The target is a bacterial GDP-mannose pyrophosphatase: MKKEDKPWKTLSKQTIYENPWIRIEHHEVINPSNKEGIYGLVHFKNVAVSVFPLDDDGNTYLVGQYRYTLDTYSWELPEGGCLIQENEIPLKAAKRELEEETGLKALEWHELGSCFLSNSVTDERAFMYLAKNLQQGAAAPEETESLVIKKLPVKQVFDMVDRGEIQDALSIITILKVKALIS

The starting design is a 70-residue minibinder: SLSREEQKALARAKLARFMELMESGSSDLADQAEAGRLFDQLSKMAAQGFMTEEQRKIFRRVWKNAWRMR

Predicted structure:
Amino acid sequence: MKKEDKPWKTLSKQTIYENPWIRIEHHEVINPSNKEGIYGLVHFKNVAVSVFPLDDDGNTYLVGQYRYTLDTYSWELPEGGCLIQENEIPLKAAKRELEEETGLKALEWHELGSCFLSNSVTDERAFMYLAKNLQQGAAAPEETESLVIKKLPVKQVFDMVDRGEIQDALSIITILKVKALIS
Amino acid sequence: SLSREEQKALARAKLARFMELMESGSSDLADQAEAGRLFDQLSKMAAQGFMTEEQRKIFRRVWKNAWRMR
Repeated sequence: MKKEDKPWKTLSKQTIYENPWIRIEHHEVINPSNKEGIYGLVHFKNVAVSVFPLDDDGNTYLVGQYRYTLDTYSWELPEGGCLIQENEIPLKAAKRELEEETGLKALEWHELGSCFLSNSVTDERAFMYLAKNLQQGAAAPEETESLVIKKLPVKQVFDMVDRGEIQDALSIITILKVKALIS
Repeated sequence: SLSREEQKALARAKLARFMELMESGSSDLADQAEAGRLFDQLSKMAAQGFMTEEQRKIFRRVWKNAWRMR
């Protein structure tokens, strides 16, 4: 789509709710049919990072936690926030979050790309990484904040995605990208 | 416009206020909105070089330690 041929016109914006993590806006617009309309959206103040740690024995690590928004337990890859507005580089955030959640460092990093997680309602973006040559880090004092770490063979993780036992979209996308690379 | 030293002083003051709001645990919507605006302002000031690495570490830690929904 050409940026010069933008089919939406914003007439007004109103902040409905804001906190340190999100801003919810109501917009009055002219839509692509050239009619007055509205658009509600959620702006994210950070971007997400996701890390697939892969050891030499073909194992990876999942992080289990209760997800308030879903009222359920969720198995996910190590994930975290990147303060992109502060000029934090996503790879730096990925390294930090891997160590903080799992206690692991990695000597080898591969970019798997980025994605938008729900682009009709939010601008949330994520960057995905494969981390290899894992090392035990010096300390990981915050890993125990109701997080559970599970080490398992990558094939079991692929099976969990197939069976619907991992339902976090960012984890699923990252896992499937790694599956394609190593299969 | 403010000098670099005035910008650094402003960043220190904004960080102190941000910490106060985040550590208070206030559920007040106005306090949350102020904290949200301070987050944006501090992020920009950090990117512009008005915060030390120690202040940036504090900023990140305070932000992460408070409730985040991601």

The site on the target has a greasy patch around P20, W21 and L83, the basic residues R23 and K45, and many acids, including E86, E97, E100, E124 and D168. The binder meets it mainly with its second and third helices. Every structure and binding effect here comes from prediction, so read them as plausible guesses rather than measurements. Each step edits the best design so far, called the reference.

Step 1 is D40A. The binder's D40, on helix 2, forms salt bridges with the target's R23 and K45, though it also sits near the like-charged E18. With D40A, predicted binding comes out weaker than for the reference. The binder no longer has a reliable placement. Alanine cannot pair with the basic residues, and that loss likely outweighs any relief from repulsion.

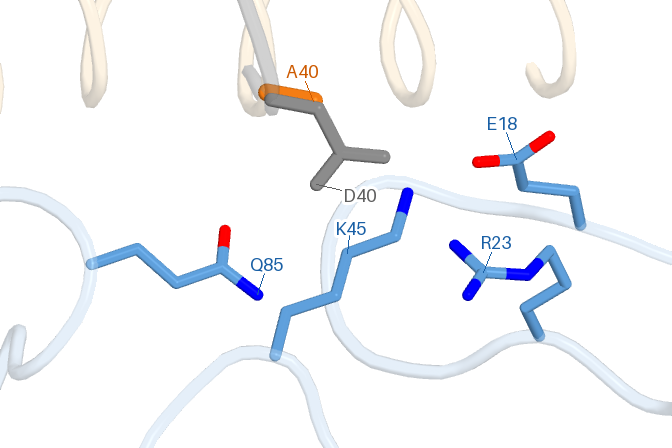
D40A beside target E18, R23, K45 and Q85, with the old side chain gray, the new one orange and target residues blue. Only one of the repeated predictions is pictured each time, with dashes for its possible hydrogen bonds; the text follows the consensus of the predictions, so the two can differ.

Step 2 combines F39Y, S43T and R56H. On helix 2, F39 rests against target K45 and L83, and S43 against Q85 and E86. On helix 3, R56 forms a salt bridge with target E86. The trio is expected to weaken binding. The pose becomes uncertain. Mostly neutral histidine is a poor partner for glutamate, but the added bulk on helix 2 could also be responsible.

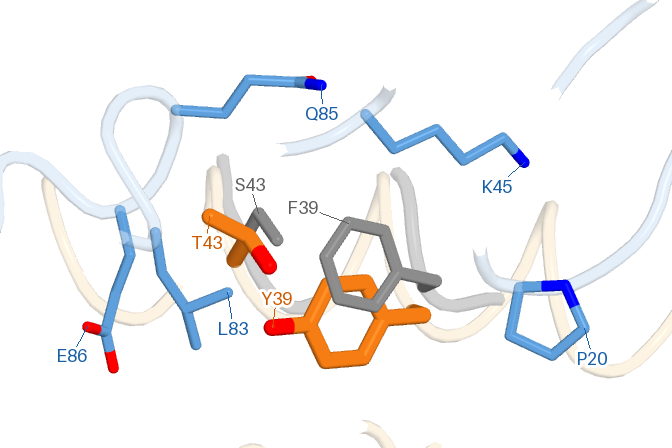
F39Y and S43T laid onto the earlier pose, near target P20, K45, L83, Q85 and E86.

Step 3 pairs F39L, at the same contact with target K45 and L83, with A66G in the binder's tail, where alanine leans on target W21. Relative to the reference, this variant is predicted to bind better, and it becomes the new reference. L39 keeps the old contacts and adds target P20, while G66 only grazes W21. The binder's W63 gains a backbone hydrogen bond to W21. Leucine may fit the patch more neatly, or glycine may let the tail settle.

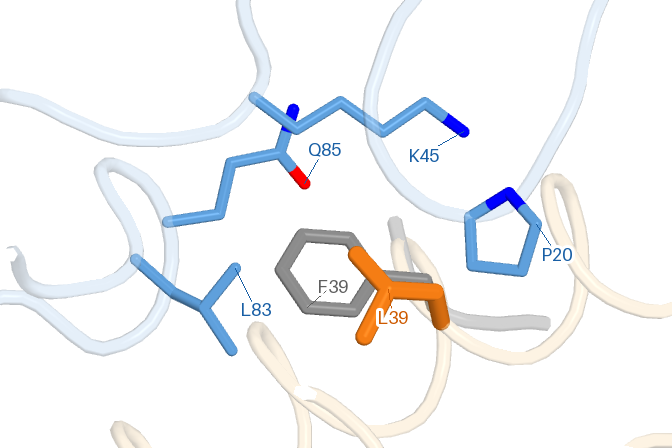
F39L among target P20, K45, L83 and Q85.

Step 4 is R37K, on helix 2, where arginine only brushes target E18 and K45. Incorporating R37K is predicted to leave affinity about the same, so the reference stays. Lysine keeps both the charge and the marginal contact.

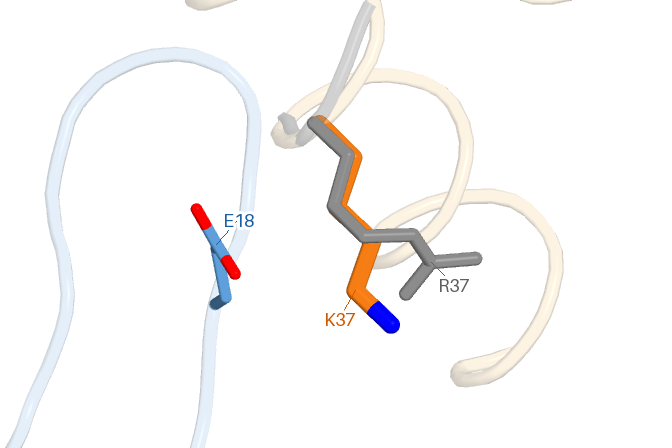
R37K near target E18.

Step 5 makes F18G and D40I. The binder's F18, on helix 1, just reaches target P20, and D40 pairs with R23 and K45. With both edits, modelled binding comes out far weaker. No dependable pose remains. Isoleucine removes the salt bridges, as alanine did, and glycine may also destabilize helix 1.

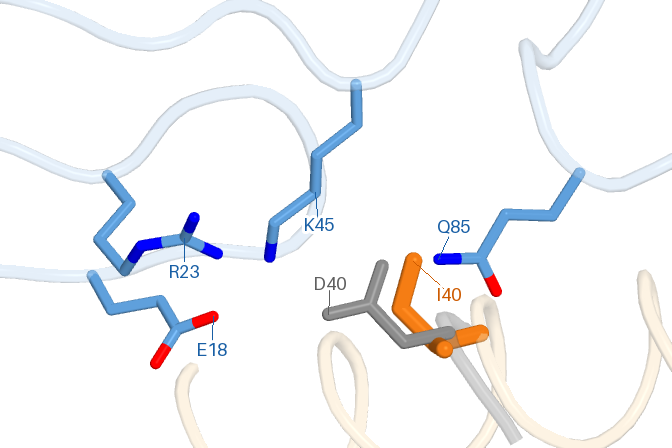
D40I with target E18, R23, K45 and Q85.

Step 6 brings L39G and F59E. L39 lies against target P20, K45 and L83, and F59, on helix 3, also covers L83. These edits are expected to weaken binding greatly. G39 has no lasting contact, while E59 stays on L83 and hydrogen-bonds to Q85. Helix 2 also loses contacts with target Q85 and E86. The new bond probably cannot repay the loss of hydrophobic cover.

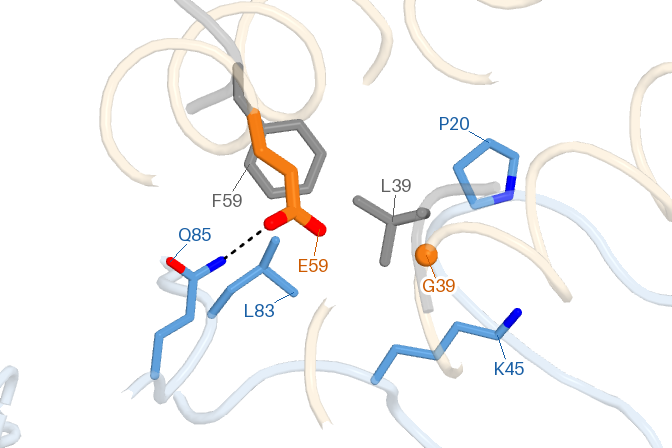
L39G and F59E around target P20, K45, L83 and Q85.

Step 7 is W67Q, in the tail, where tryptophan lies across target N19, W21 and I22. Relative to the reference, the W67Q variant is predicted to bind better, and the edit is carried forward. Q67 touches less of the target, but it stays against W21 and makes a backbone hydrogen bond to it. A slimmer side chain may let the tail lie more comfortably.

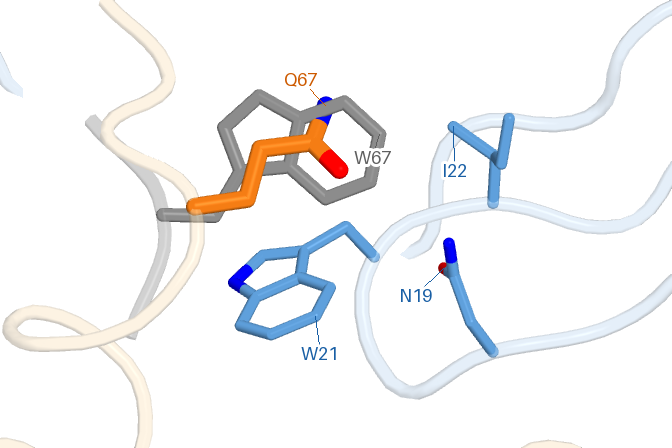
W67Q beside target N19, W21 and I22.

Step 8 is K57R, at a helix 3 position with no consistent target contact. The prediction is that K57R will scarcely alter affinity, and it is not kept. Arginine carries the same charge and finds no partner either.

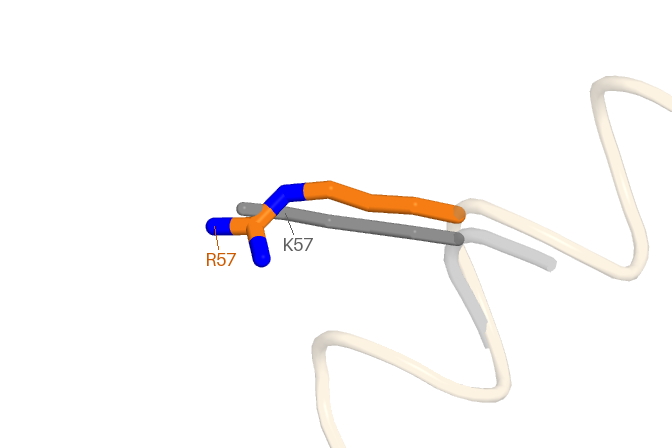
K57R, with no target residue close enough to draw.

Step 9 changes the tail with Q67I, R68K and R70L. The binder's Q67 contacts target W21, and R68 forms a salt bridge with E101. R70 reaches target A48, E79 and L170 and pairs with E124 and D168. With these edits, computed binding comes out weaker. I67 stays on W21 without the hydrogen bond, K68 only skims target T144, and L70 loses its hold. The binder's M69 also leaves target W21 and F44. Removing arginines from acidic surroundings is a plausible cause, though no edit is isolated.

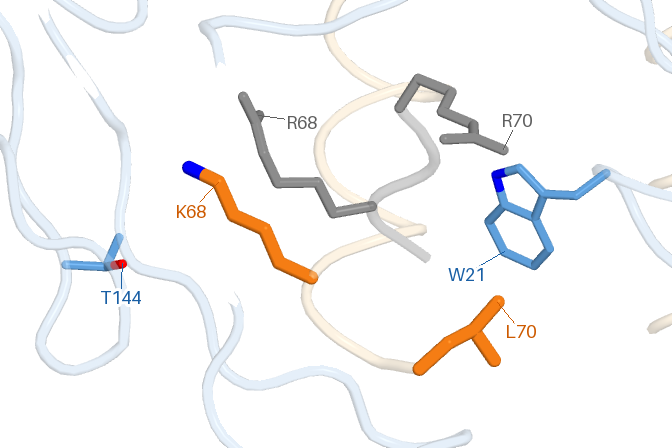
R70L and R68K near target W21 and T144, with the old binder laid onto the new pose.

Step 10 is K44H, on helix 2, where lysine rests on target Q85. K44H is expected to leave binding roughly as is, and the reference stands. Histidine hardly reaches Q85, suggesting that this contact contributes little.

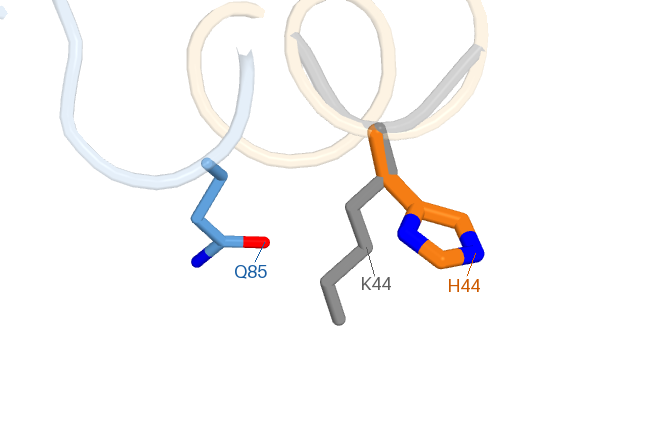
K44H next to target Q85.

Step 11 joins D40L and R60K. D40 is the partner of target R23 and K45. R60, on helix 3, forms salt bridges with target E86 and E88 and lies against R96 despite their like charges. Relative to the reference, this variant is predicted to bind far worse. The pose is again unreliable, as with every replacement of D40 so far, although the shorter lysine may share the blame.

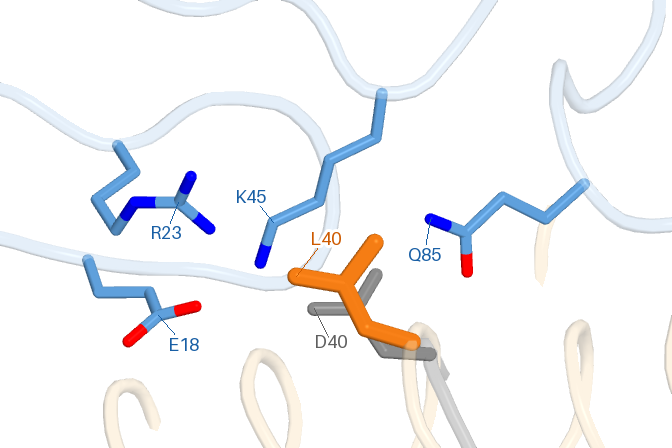
D40L facing target E18, R23, K45 and Q85.

Step 12 makes A46Q and R60F. The binder's A46, on helix 2, touches target E86, and R60 sits among E86, E88 and R96. Incorporating both is predicted to reduce affinity sharply. Q46 hydrogen-bonds to target Q85 and F60 lies against L83 and R96, but the salt bridges from position 60 are gone. The binder's F18, D40 and S43 also lose packing contacts, hinting that the new side chains shift the whole fit.

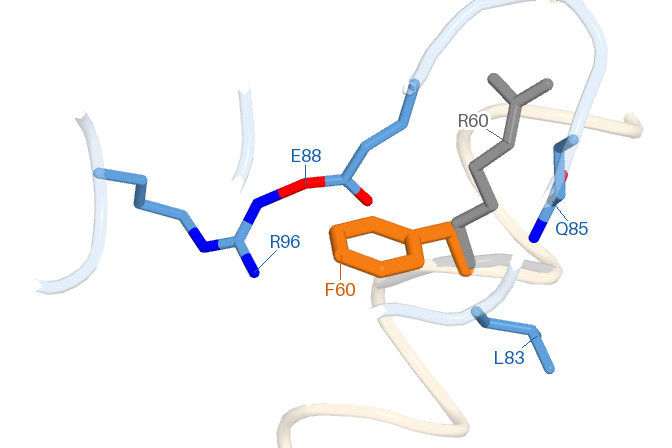
R60F near target L83, Q85, E88 and R96, with the old binder laid onto the new pose.

Step 13 is K64Y, on helix 3, where lysine pairs with target E97 and E100. With K64Y, predicted binding comes out weaker. Tyrosine hydrogen-bonds to target E101, and the binder's R70 gains a salt bridge to E79. Even so, a neutral ring appears to suit this acidic cluster less well than a positive charge.

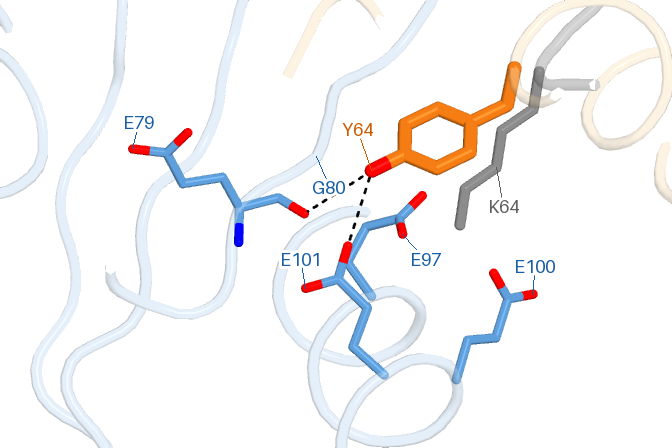
K64Y among target E79, G80, E97, E100 and E101.

Step 14 is Q32Y, on helix 2, where glutamine lies against target N19. Q32Y is expected to make little difference to binding and is not adopted. Tyrosine keeps that contact, while the binder's L29 loses target Y17. This edge seems to accept a ring without rewarding it.

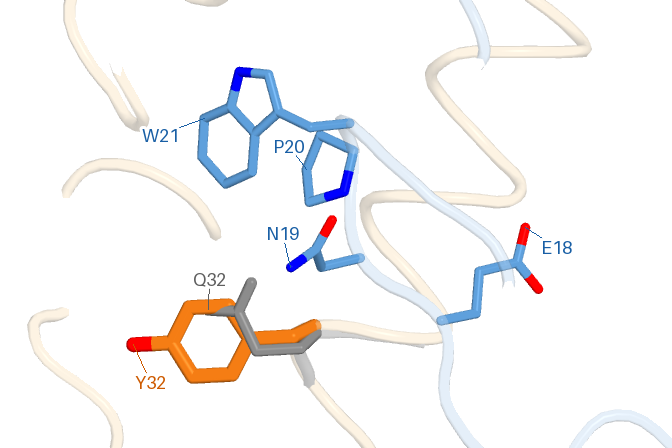
Q32Y alongside target E18, N19, P20 and W21.

Step 15 combines L39R, R68E and M69L. L39 covers target P20, K45 and L83. In the tail, R68 pairs with target E101, M69 rests on W21 and F44, and both make backbone hydrogen bonds to the target's R67. Relative to the reference, this variant is expected to bind far worse. R39 hydrogen-bonds to target P20 and N46 but leaves K45 and L83. E68 lands near the like-charged target E145, and L69 keeps the packing without the backbone bond. Either misplaced charge could be costly.

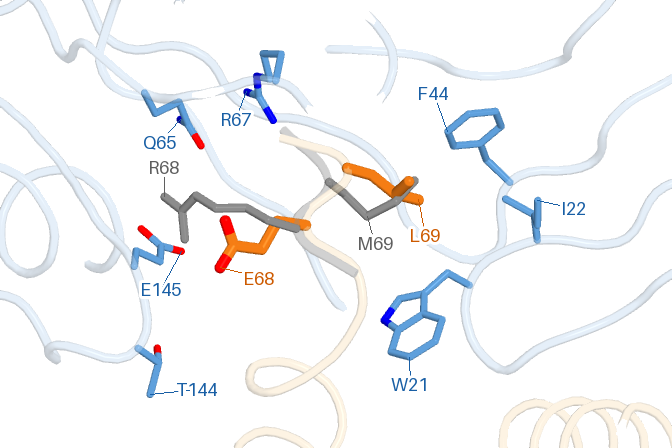
M69L and R68E near target W21, F44, R67, T144 and E145.

Step 16 makes M19I, S43A and K44R. The binder's M19, on helix 1, has no regular target contact. S43 touches target Q85 and E86, and K44 touches Q85. Together they are predicted to boost affinity, and all three enter the reference. A43 adds target L83, R44 stays on Q85, and I19 remains out of contact. The binder's R70 also nestles against target E124. Alanine favors helices and suits a hydrophobic neighbor, which may help, but the credit cannot be divided.

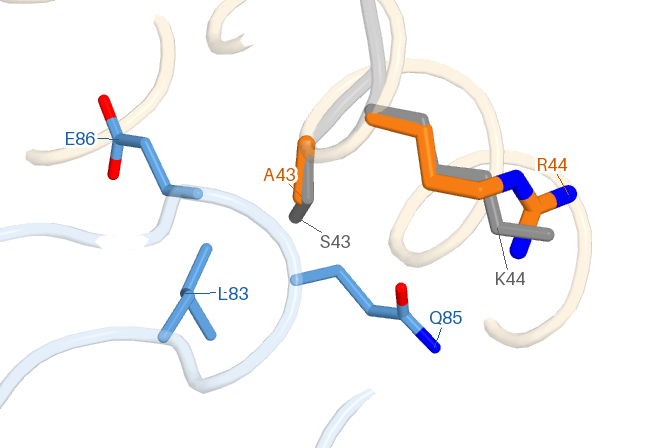
S43A and K44R against target L83, Q85 and E86.

Step 17 is R60Q. In this reference, R60 lies against target R96 and no longer shows its salt bridges. With R60Q, modelled binding comes out far weaker. Q60 hydrogen-bonds to target E86, while the binder's R70 loses packing on L117, E124 and L170. The local contacts do not explain so large a drop. Arginine may help position helix 3 and the tail.

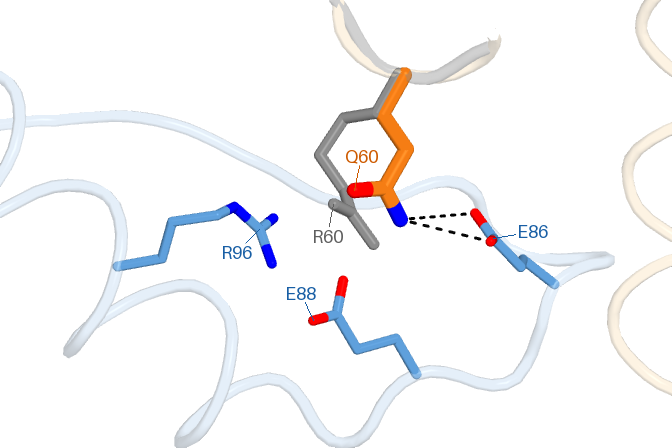
R60Q near target E86, E88 and R96.

Step 18 brings Q32F, L39Y and K64R. Q32 touches target N19, L39 covers P20, K45 and L83, and K64 pairs with E97 and E100. The set is expected to weaken binding severely, so the reference stays. F32 makes only glancing contact, Y39 keeps leucine's partners, and R64 even adds a salt bridge to target E101. However, the binder's A43, R44 and R60 lose their packing on target L83, Q85 and R96, respectively. Tyrosine may crowd the interface, though the other edits could contribute.

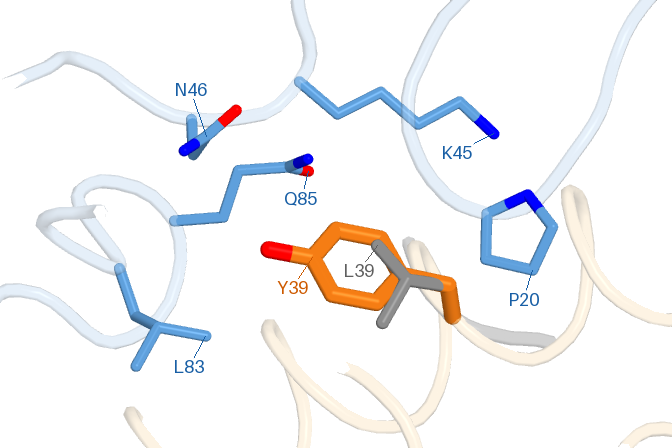
L39Y among target P20, K45, N46, L83 and Q85.

The best design is the one from step 16, carrying M19I, F39L, S43A, K44R, A66G and W67Q. It has a confidently modelled interface and is predicted to bind far better than the start: SLSREEQKALARAKLARFIELMESGSSDLADQAEAGRLLDQLARMAAQGFMTEEQRKIFRRVWKNGQRMR

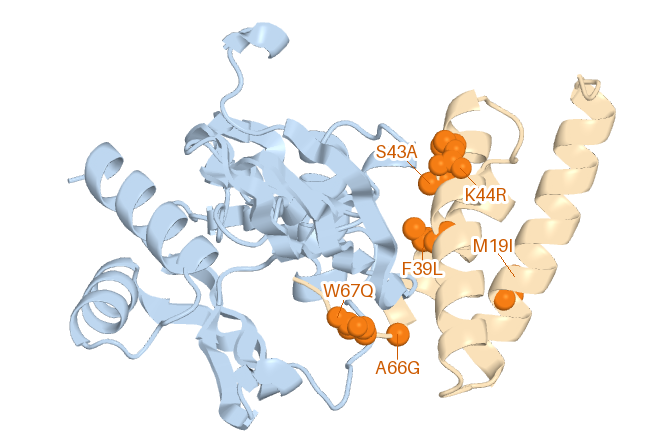
The final complex, with the target pale blue, the binder pale orange and side chains that differ from the start as orange spheres.

The predictions favor a hydrophobic center on the target's P20, W21 and L83, supplied by the binder's M22, L39, A43, F59 and W63. Position 39 does best as leucine, and variants with glycine, arginine or tyrosine there all fare worse, though always alongside other edits. In the tail, glutamine is preferred to tryptophan at 67, and M69 covers target W21 and F44.

Around that center, the predictions favor matched charges. The binder's D40 pairs with target R23 and K45, R56 with E86, K64 with E97 and E100, and R70 with E124 and D168. The single edits argue most directly for keeping aspartate at 40, a positive charge at 64 and arginine at 60, even though the role of R60 is unclear. Binder positions 32, 37, 44 and 57 tolerate the single swaps tried. What to avoid, by these predictions, is trading the charged anchors for neutral side chains, putting an acid at 68, or stripping hydrophobic cover from the target's L83.